The target is the four helix bundle protein from the Patescibacteria group, possibly a single domain of it.

Target sequence: MQELVALVYKLCKSLPEDEKYGLISQMKRAAVSVLSNFVEGYLKSSKKEKLLYLERSATSLLELEAQVEVCLVLGYLNESDSQIFSQKKSEVGYLLHRYKSKII

Starting minibinder sequence: DKIKKFLKKPFKYLLKLFLELLKHKKKKKHHGHGDDDDDEIEILKLQQKVIKQIIKMLRALRIAKKNGADIKKVVKVVQRLMAIMNIVMA

Here is the predicted structure of the unmutated complex.
Amino acid sequence: MQELVALVYKLCKSLPEDEKYGLISQMKRAAVSVLSNFVEGYLKSSKKEKLLYLERSATSLLELEAQVEVCLVLGYLNESDSQIFSQKKSEVGYLLHRYKSKII
Amino acid sequence: DKIKKFLKKPFKYLLKLFLELLKHKKKKKHHGHGDDDDDEIEILKLQQKVIKQIIKMLRALRIAKKNGADIKKVVKVVQRLMAIMNIVMA
């Protein structure tokens, strides 16, 4: 989880300064939200609340993926960046999937 | 022209999903309150479907750009849809 946030902050260094309040802000917020929603759900006692926060975390991961795709289309990130992000996104996605299976 | 034809069906499906999301969100506001966790999970899953379709569109636009197409206007439309979705879901 923390490695995803660190990767996103590193990737944002390649983005132009005029995206500071656009894509950069959105990507950093989405990455932090993946972690924060996961932690919040882990601390809940009810299965229903755990699933709610887990779905919030999964939604944030997808938002981040879409924002990275925008960066790739606009030329801000290259194919190497895409492969690095896809690997980390798959790792985080797998952890969310396994955790969801434990709750259900 | 080829880009418009290539993107026509995926874009129509994206708009269908987006409208379904807005309808579900509007119904939740009017009915309110008690079993909101189950309703919110269903709305989140629909939002996930919308975002997955957006990702598919962006990947198609990336391929179109590599083939020399001017994709700037379509990318701006997709970014505006993402922004509207974030406001509605907030």

All structures and outcomes here are inferred by computation, not observed.

What happens when the starting binder, our first reference, takes I41M and R62T? The variant is level with it by the score. In the binder's second helix, M41 keeps isoleucine's packing against target L51 and L52 and also reaches E55. The short T62 gives up arginine's salt bridge to target E79, although binder K66 forms one instead. Neither substitution is kept.

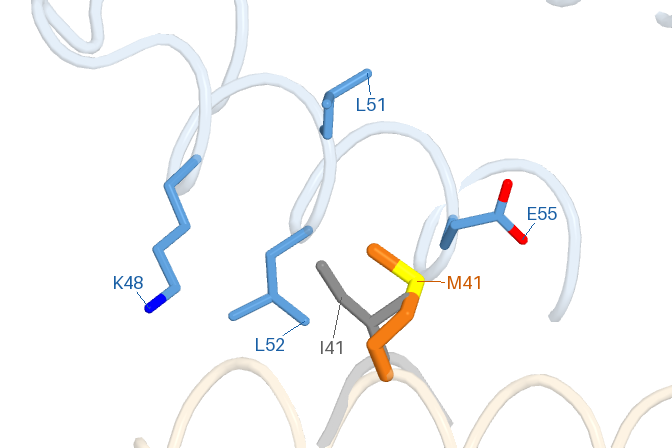
Binder I41M near target K48, L51, L52 and E55, with the old side chain gray, the new one orange and target residues blue. In every panel, a dashed line is a polar contact in that particular model; only those that persist from model to model count as bonds in the text.

How do E40A and I41T fare? By the score, nothing much changes. Binder E40 loses its salt bridge to target R56, position 41 loses its packing on target L51, and both smaller side chains only graze L52. The contacts do not explain why these losses cost so little.

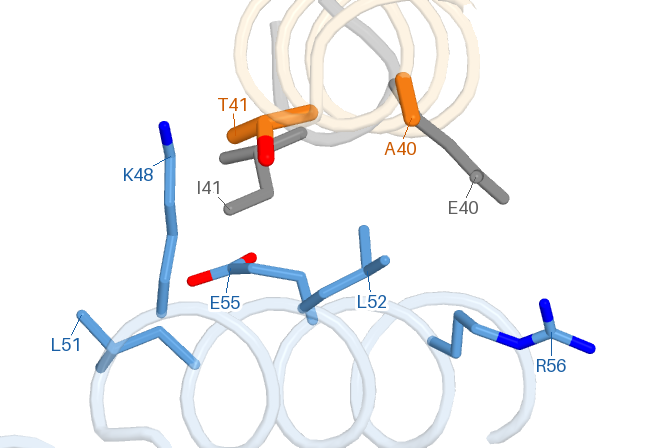
Binder E40A and I41T beside target L51, L52 and R56.

What comes of D37Y with K45Q? This variant also ties with the reference. Binder D37 rests against target K48, while the larger tyrosine spreads onto E49 and L52 too and hydrogen bonds to E49. Binder Q45 hardly reaches target E55, where the lysine packs, but removes a positive charge near target K100. These effects may cancel.

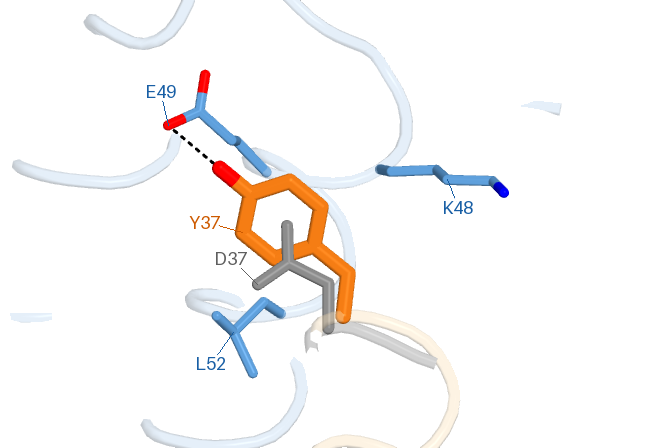
Binder D37Y with target K48, E49 and L52.

And if the binder takes D37V and Q79R? The variant is superior by the score and becomes the reference. V37 retains the contact with target K48 and adds L52, a nonpolar neighbor that plausibly suits valine better than aspartate. In the binder's third helix, R79 loses glutamine's packing on target V70 and finds no stable partner. Binder V78 now meets V70, and binder R62 and K66 gain salt bridges to target E69 and E79, respectively. Neither substitution can be credited alone.

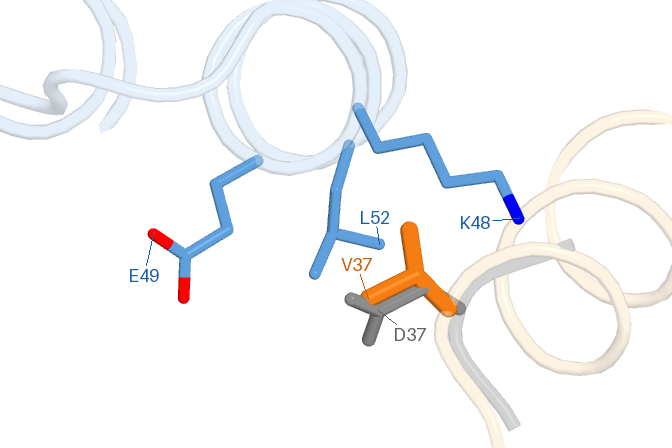
Binder D37V with target K48, E49 and L52.

Where do R62F and V74L leave the design? They leave it even with the reference. Binder F62 trades salt bridges to target E69 and E79 for packing against L72, V73 and E79, suggesting that this mixed surface accepts either charge or nonpolar bulk. Binder L74 loses the valine's faint contact with target V73.

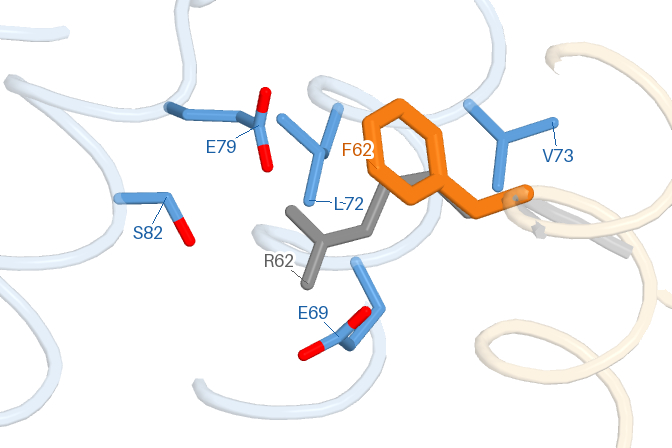
Binder R62F among target E69, L72, V73 and E79.

What do I51L and M85I do? The score does not separate this variant from the reference. Binder L51 keeps its contact with target L62 and adds E63, while the shorter, branched I85 holds target A66 but lets go of E63. Both positions remain hydrophobic, which may be enough here.

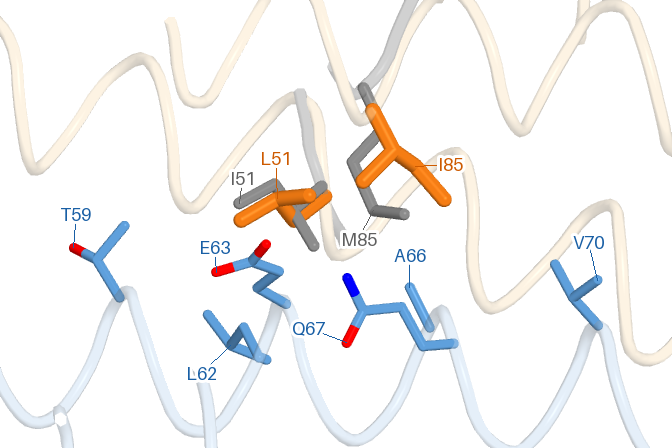
Binder I51L and M85I near target L62, E63 and A66.

How does I41V combine with I55Y? The result is another tie. Binder V41 retains target L52 but falls short of L51. Binder Y55 exchanges isoleucine's contact with target A66 for E69, while still lying against E65. Binder R59 loses its salt bridge to that E65, and binder R79 gains one to target E19. The interface seems able to adjust around the ring.

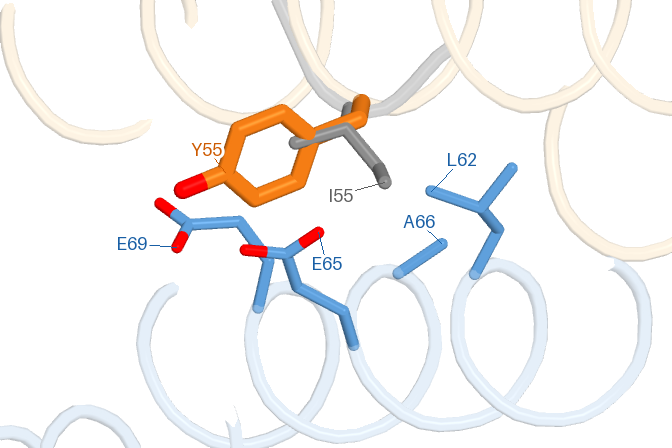
Binder I55Y with target L62, E65, A66 and E69.

What is the effect of V78Y and M89P? The variant is inferior by the score, so both are dropped. In the reference, binder V78 sits against the hydrophobic patch of target V70, V73 and L74, and binder M89 lies along target T59 and E63. Neither replacement holds a lasting contact. Tyrosine may be too large for the patch, and proline lacks methionine's reach and can disrupt a helix. Either could be responsible.

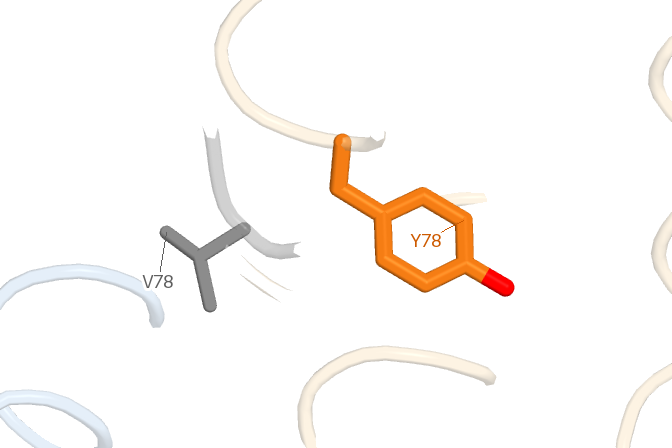
Binder V78Y, with the old binder overlaid on the new pose and no target residue near enough to draw.

What about L58M and V75R? This variant is on a par with the reference. Binder M58 preserves leucine's packing on target E69 and V70 but loses A66. Binder R75 packs against target L74, which valine only brushes, probably using the nonpolar stem of its side chain. The reference stays.

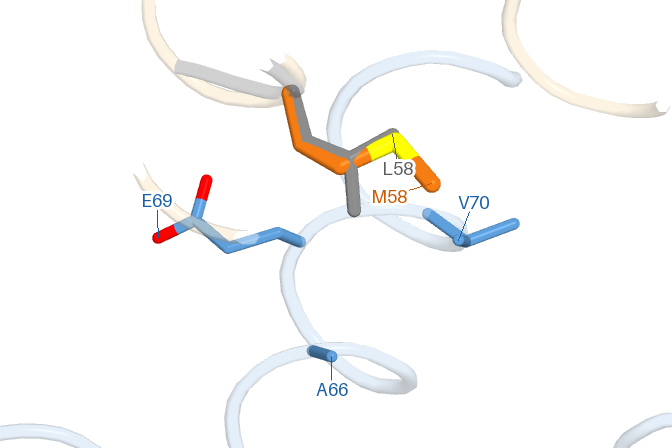
Binder L58M beside target A66, E69 and V70.

How does the binder respond to I41W and Q48H? By the score, the variant is inferior. Binder W41 keeps target L51 and L52 and adds E55. Binder H48 still touches target L62, but loses glutamine's hydrogen bonds to target T59 and to both the side chain and backbone of E55. A rigid ring may be unable to match the flexible amide's geometry. That loss is the likelier cause, although the tryptophan's bulk cannot be excluded.

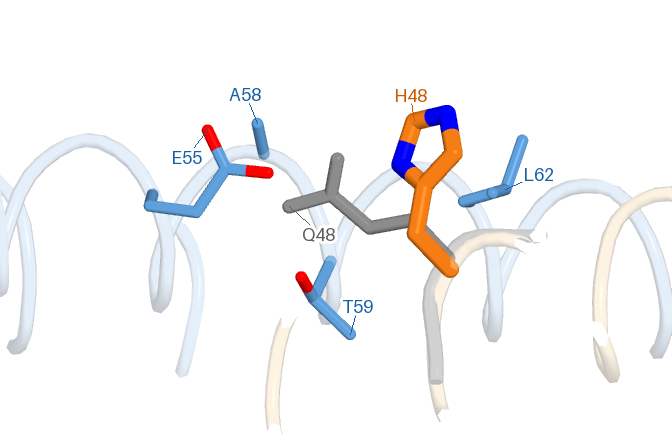
Binder Q48H with target E55, A58, T59 and L62.

What follows from pairing D1S with I41M? This variant is superior by the score and is carried forward as the reference. Binder position 1 lies in a loop and makes no persistent target contact with either residue. M41 again extends the packing on target L51 and L52 to E55, which may help. Yet the same substitution gives a tie when paired with R62T in the starting binder, so the contacts do not settle where the gain comes from.

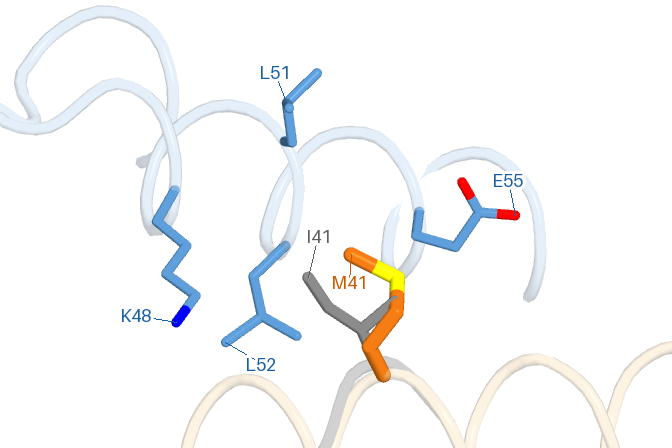
Binder I41M near target K48, L51, L52 and E55.

What do K49Q and I51L bring? The variant matches the new reference by the score. Binder position 49 has no regular target partner before or after, and L51 packs on target L62 and E63 just as isoleucine does. With the earlier I51L tie, this suggests that either shape fits.

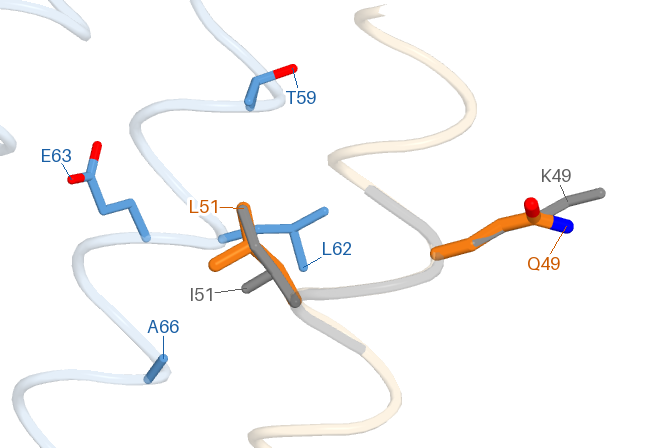
Binder I51L and K49Q, with target T59, L62, E63 and A66.

How do L44A and M85K turn out? They come out even. Binder A44 keeps target E55 but loses leucine's packing on R56 and T59, instead forming a backbone hydrogen bond to T59. Binder K85 leaves target A66, makes a salt bridge with E63 and hydrogen bonds to Q26. These polar contacts may make up for the lost packing.

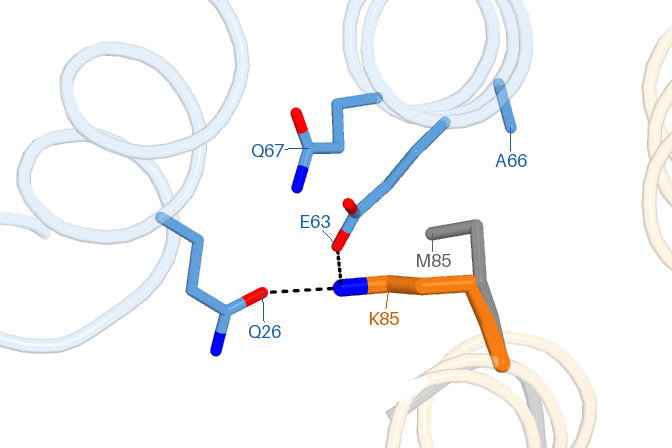
Binder M85K among target Q26, E63, A66 and Q67.

What happens with V37D and V74Y? The variant is inferior by the score and is set aside. Restoring aspartate at binder position 37 keeps target K48 but loses L52, while binder Y74 gives up a marginal contact with target V73. Since the earlier move away from D37 accompanies a gain, aspartate may be a poor fit here, though the tyrosine could also contribute.

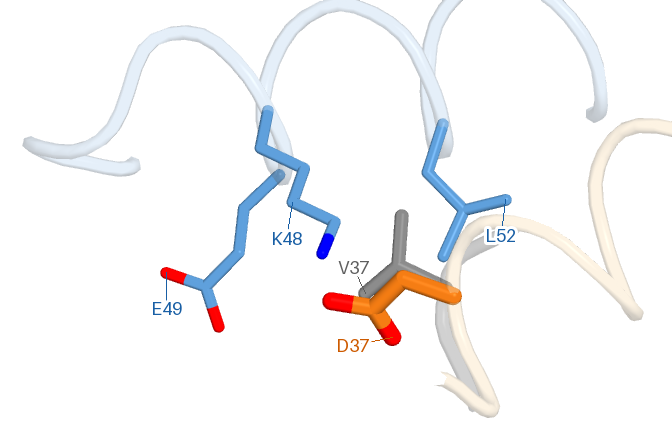
Binder V37D with target K48, E49 and L52.

Where does a binder with R59L and R62K stand? It stands level with the reference. Binder L59 still packs on target E69 but cannot form arginine's salt bridges to E65 and E69. Binder K62 keeps a bridge to E69 while losing target E79 and L72. Such bridges may contribute little because water competes for surface charges.

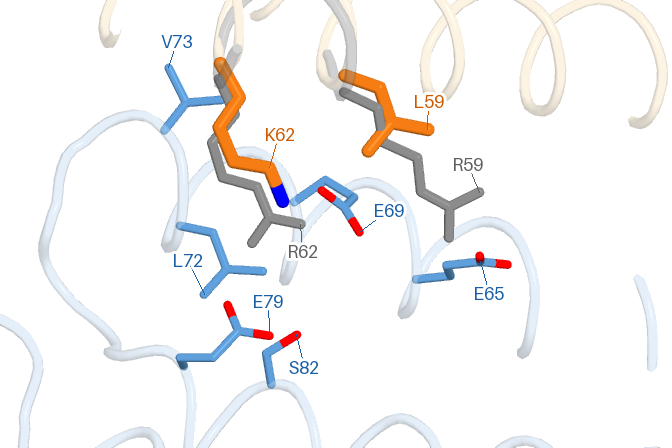
Binder R59L and R62K near target E65, E69, L72 and E79.

What results from V37N and K45D? The score is essentially unchanged. Binder N37, like aspartate, touches target K48 without L52, so the L52 contact alone cannot explain the pattern at this position. Aspartate's charge may matter more. Binder D45 loses lysine's packing and salt bridge with target E55, but also removes the likely repulsion from target K100.

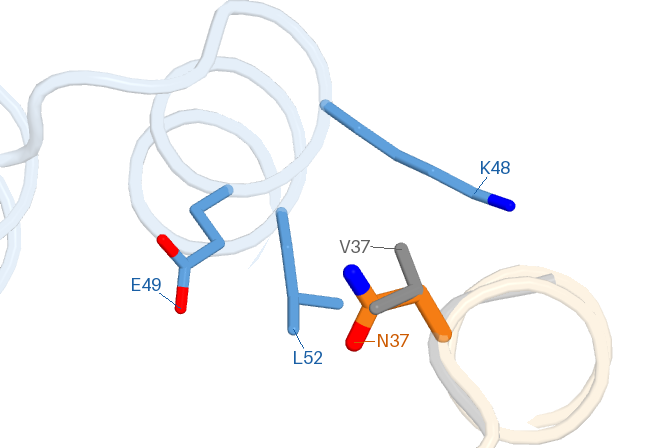
Binder V37N with target K48, E49 and L52.

How does R62L work alongside V75L? The variant is comparable to the reference. Binder L62 sheds the salt bridges to target E69 and E79 and packs on L72 and V73, much as phenylalanine does. Binder L75 makes only glancing contact with target L74, where valine packs. Position 62 again appears tolerant of very different chemistry.

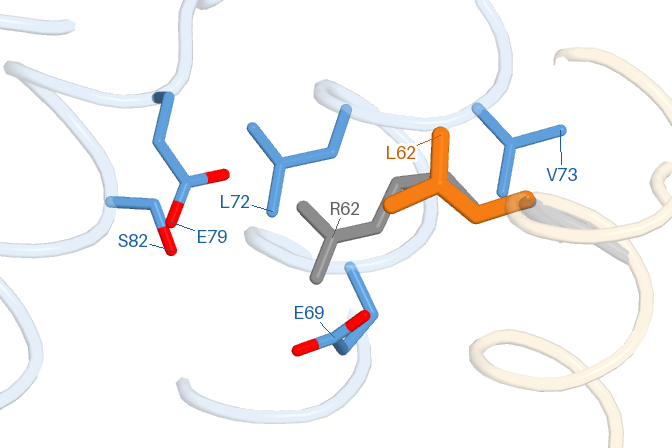
Binder R62L among target E69, L72, V73 and E79.

What do R59N and K65E change? By the score, the variant is equivalent, and the reference is retained. Binder N59 loses the bridges to target E65 and E69, and binder E65 cannot donate lysine's hydrogen bond to the backbone of target V73. Nearby packing shifts, with binder L58 and V75 picking up that V73 as binder V78 leaves it, which may compensate.

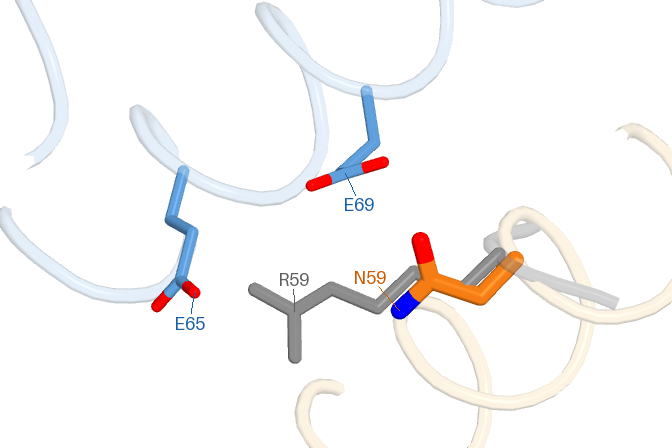
Binder R59N beside target E65 and E69.

The best design overall carries D1S, D37V, I41M and Q79R. It is far superior to the start by the score, and its interface is predicted with confidence. Binder R79 now forms a salt bridge with target E19.

Final sequence: SKIKKFLKKPFKYLLKLFLELLKHKKKKKHHGHGDDVDDEMEILKLQQKVIKQIIKMLRALRIAKKNGADIKKVVKVVRRLMAIMNIVMA

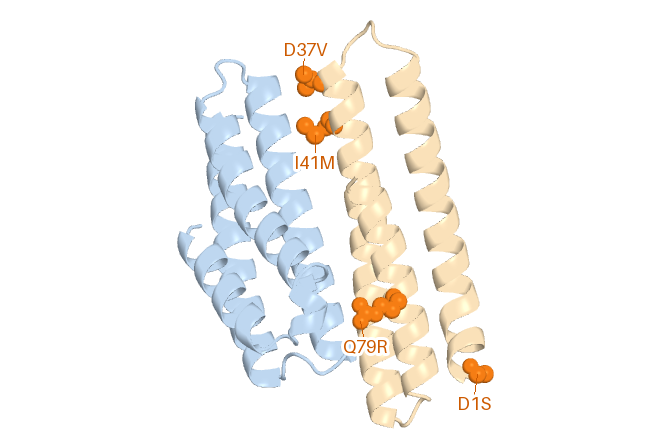
The final complex, with the target pale blue, the binder pale orange and side chains that differ from the start as orange spheres.

For this target, the predictions favor a binder that lays hydrophobic side chains from its second and third helices around a polar anchor. That anchor is Q48, hydrogen bonded to target E55 and T59. At one end, an uncharged residue at binder position 37, valine in the best design, meets target K48, and M41 covers target L51, L52 and E55. Binder I51, I55 and L58 continue along target L62, A66 and V70, with some freedom of shape. From the third helix, compact V78 meets target V70, V73 and L74, M82 meets L23 and V70, and flexible M85 and M89 reach E63.

Binder R59 and R62 complement the target's acidic E65, E69 and E79, but the predictions tolerate uncharged replacements at either position. They argue against V78Y with M89P, I41W with Q48H, and V37D with V74Y. Each of these pairs introduces a large aromatic residue, but aromatics are tolerated at binder positions 37, 55 and 62. The predictions therefore favor preserving the Q48 hydrogen bonds and the third helix's packing, and avoiding bulk or proline where it could disturb them.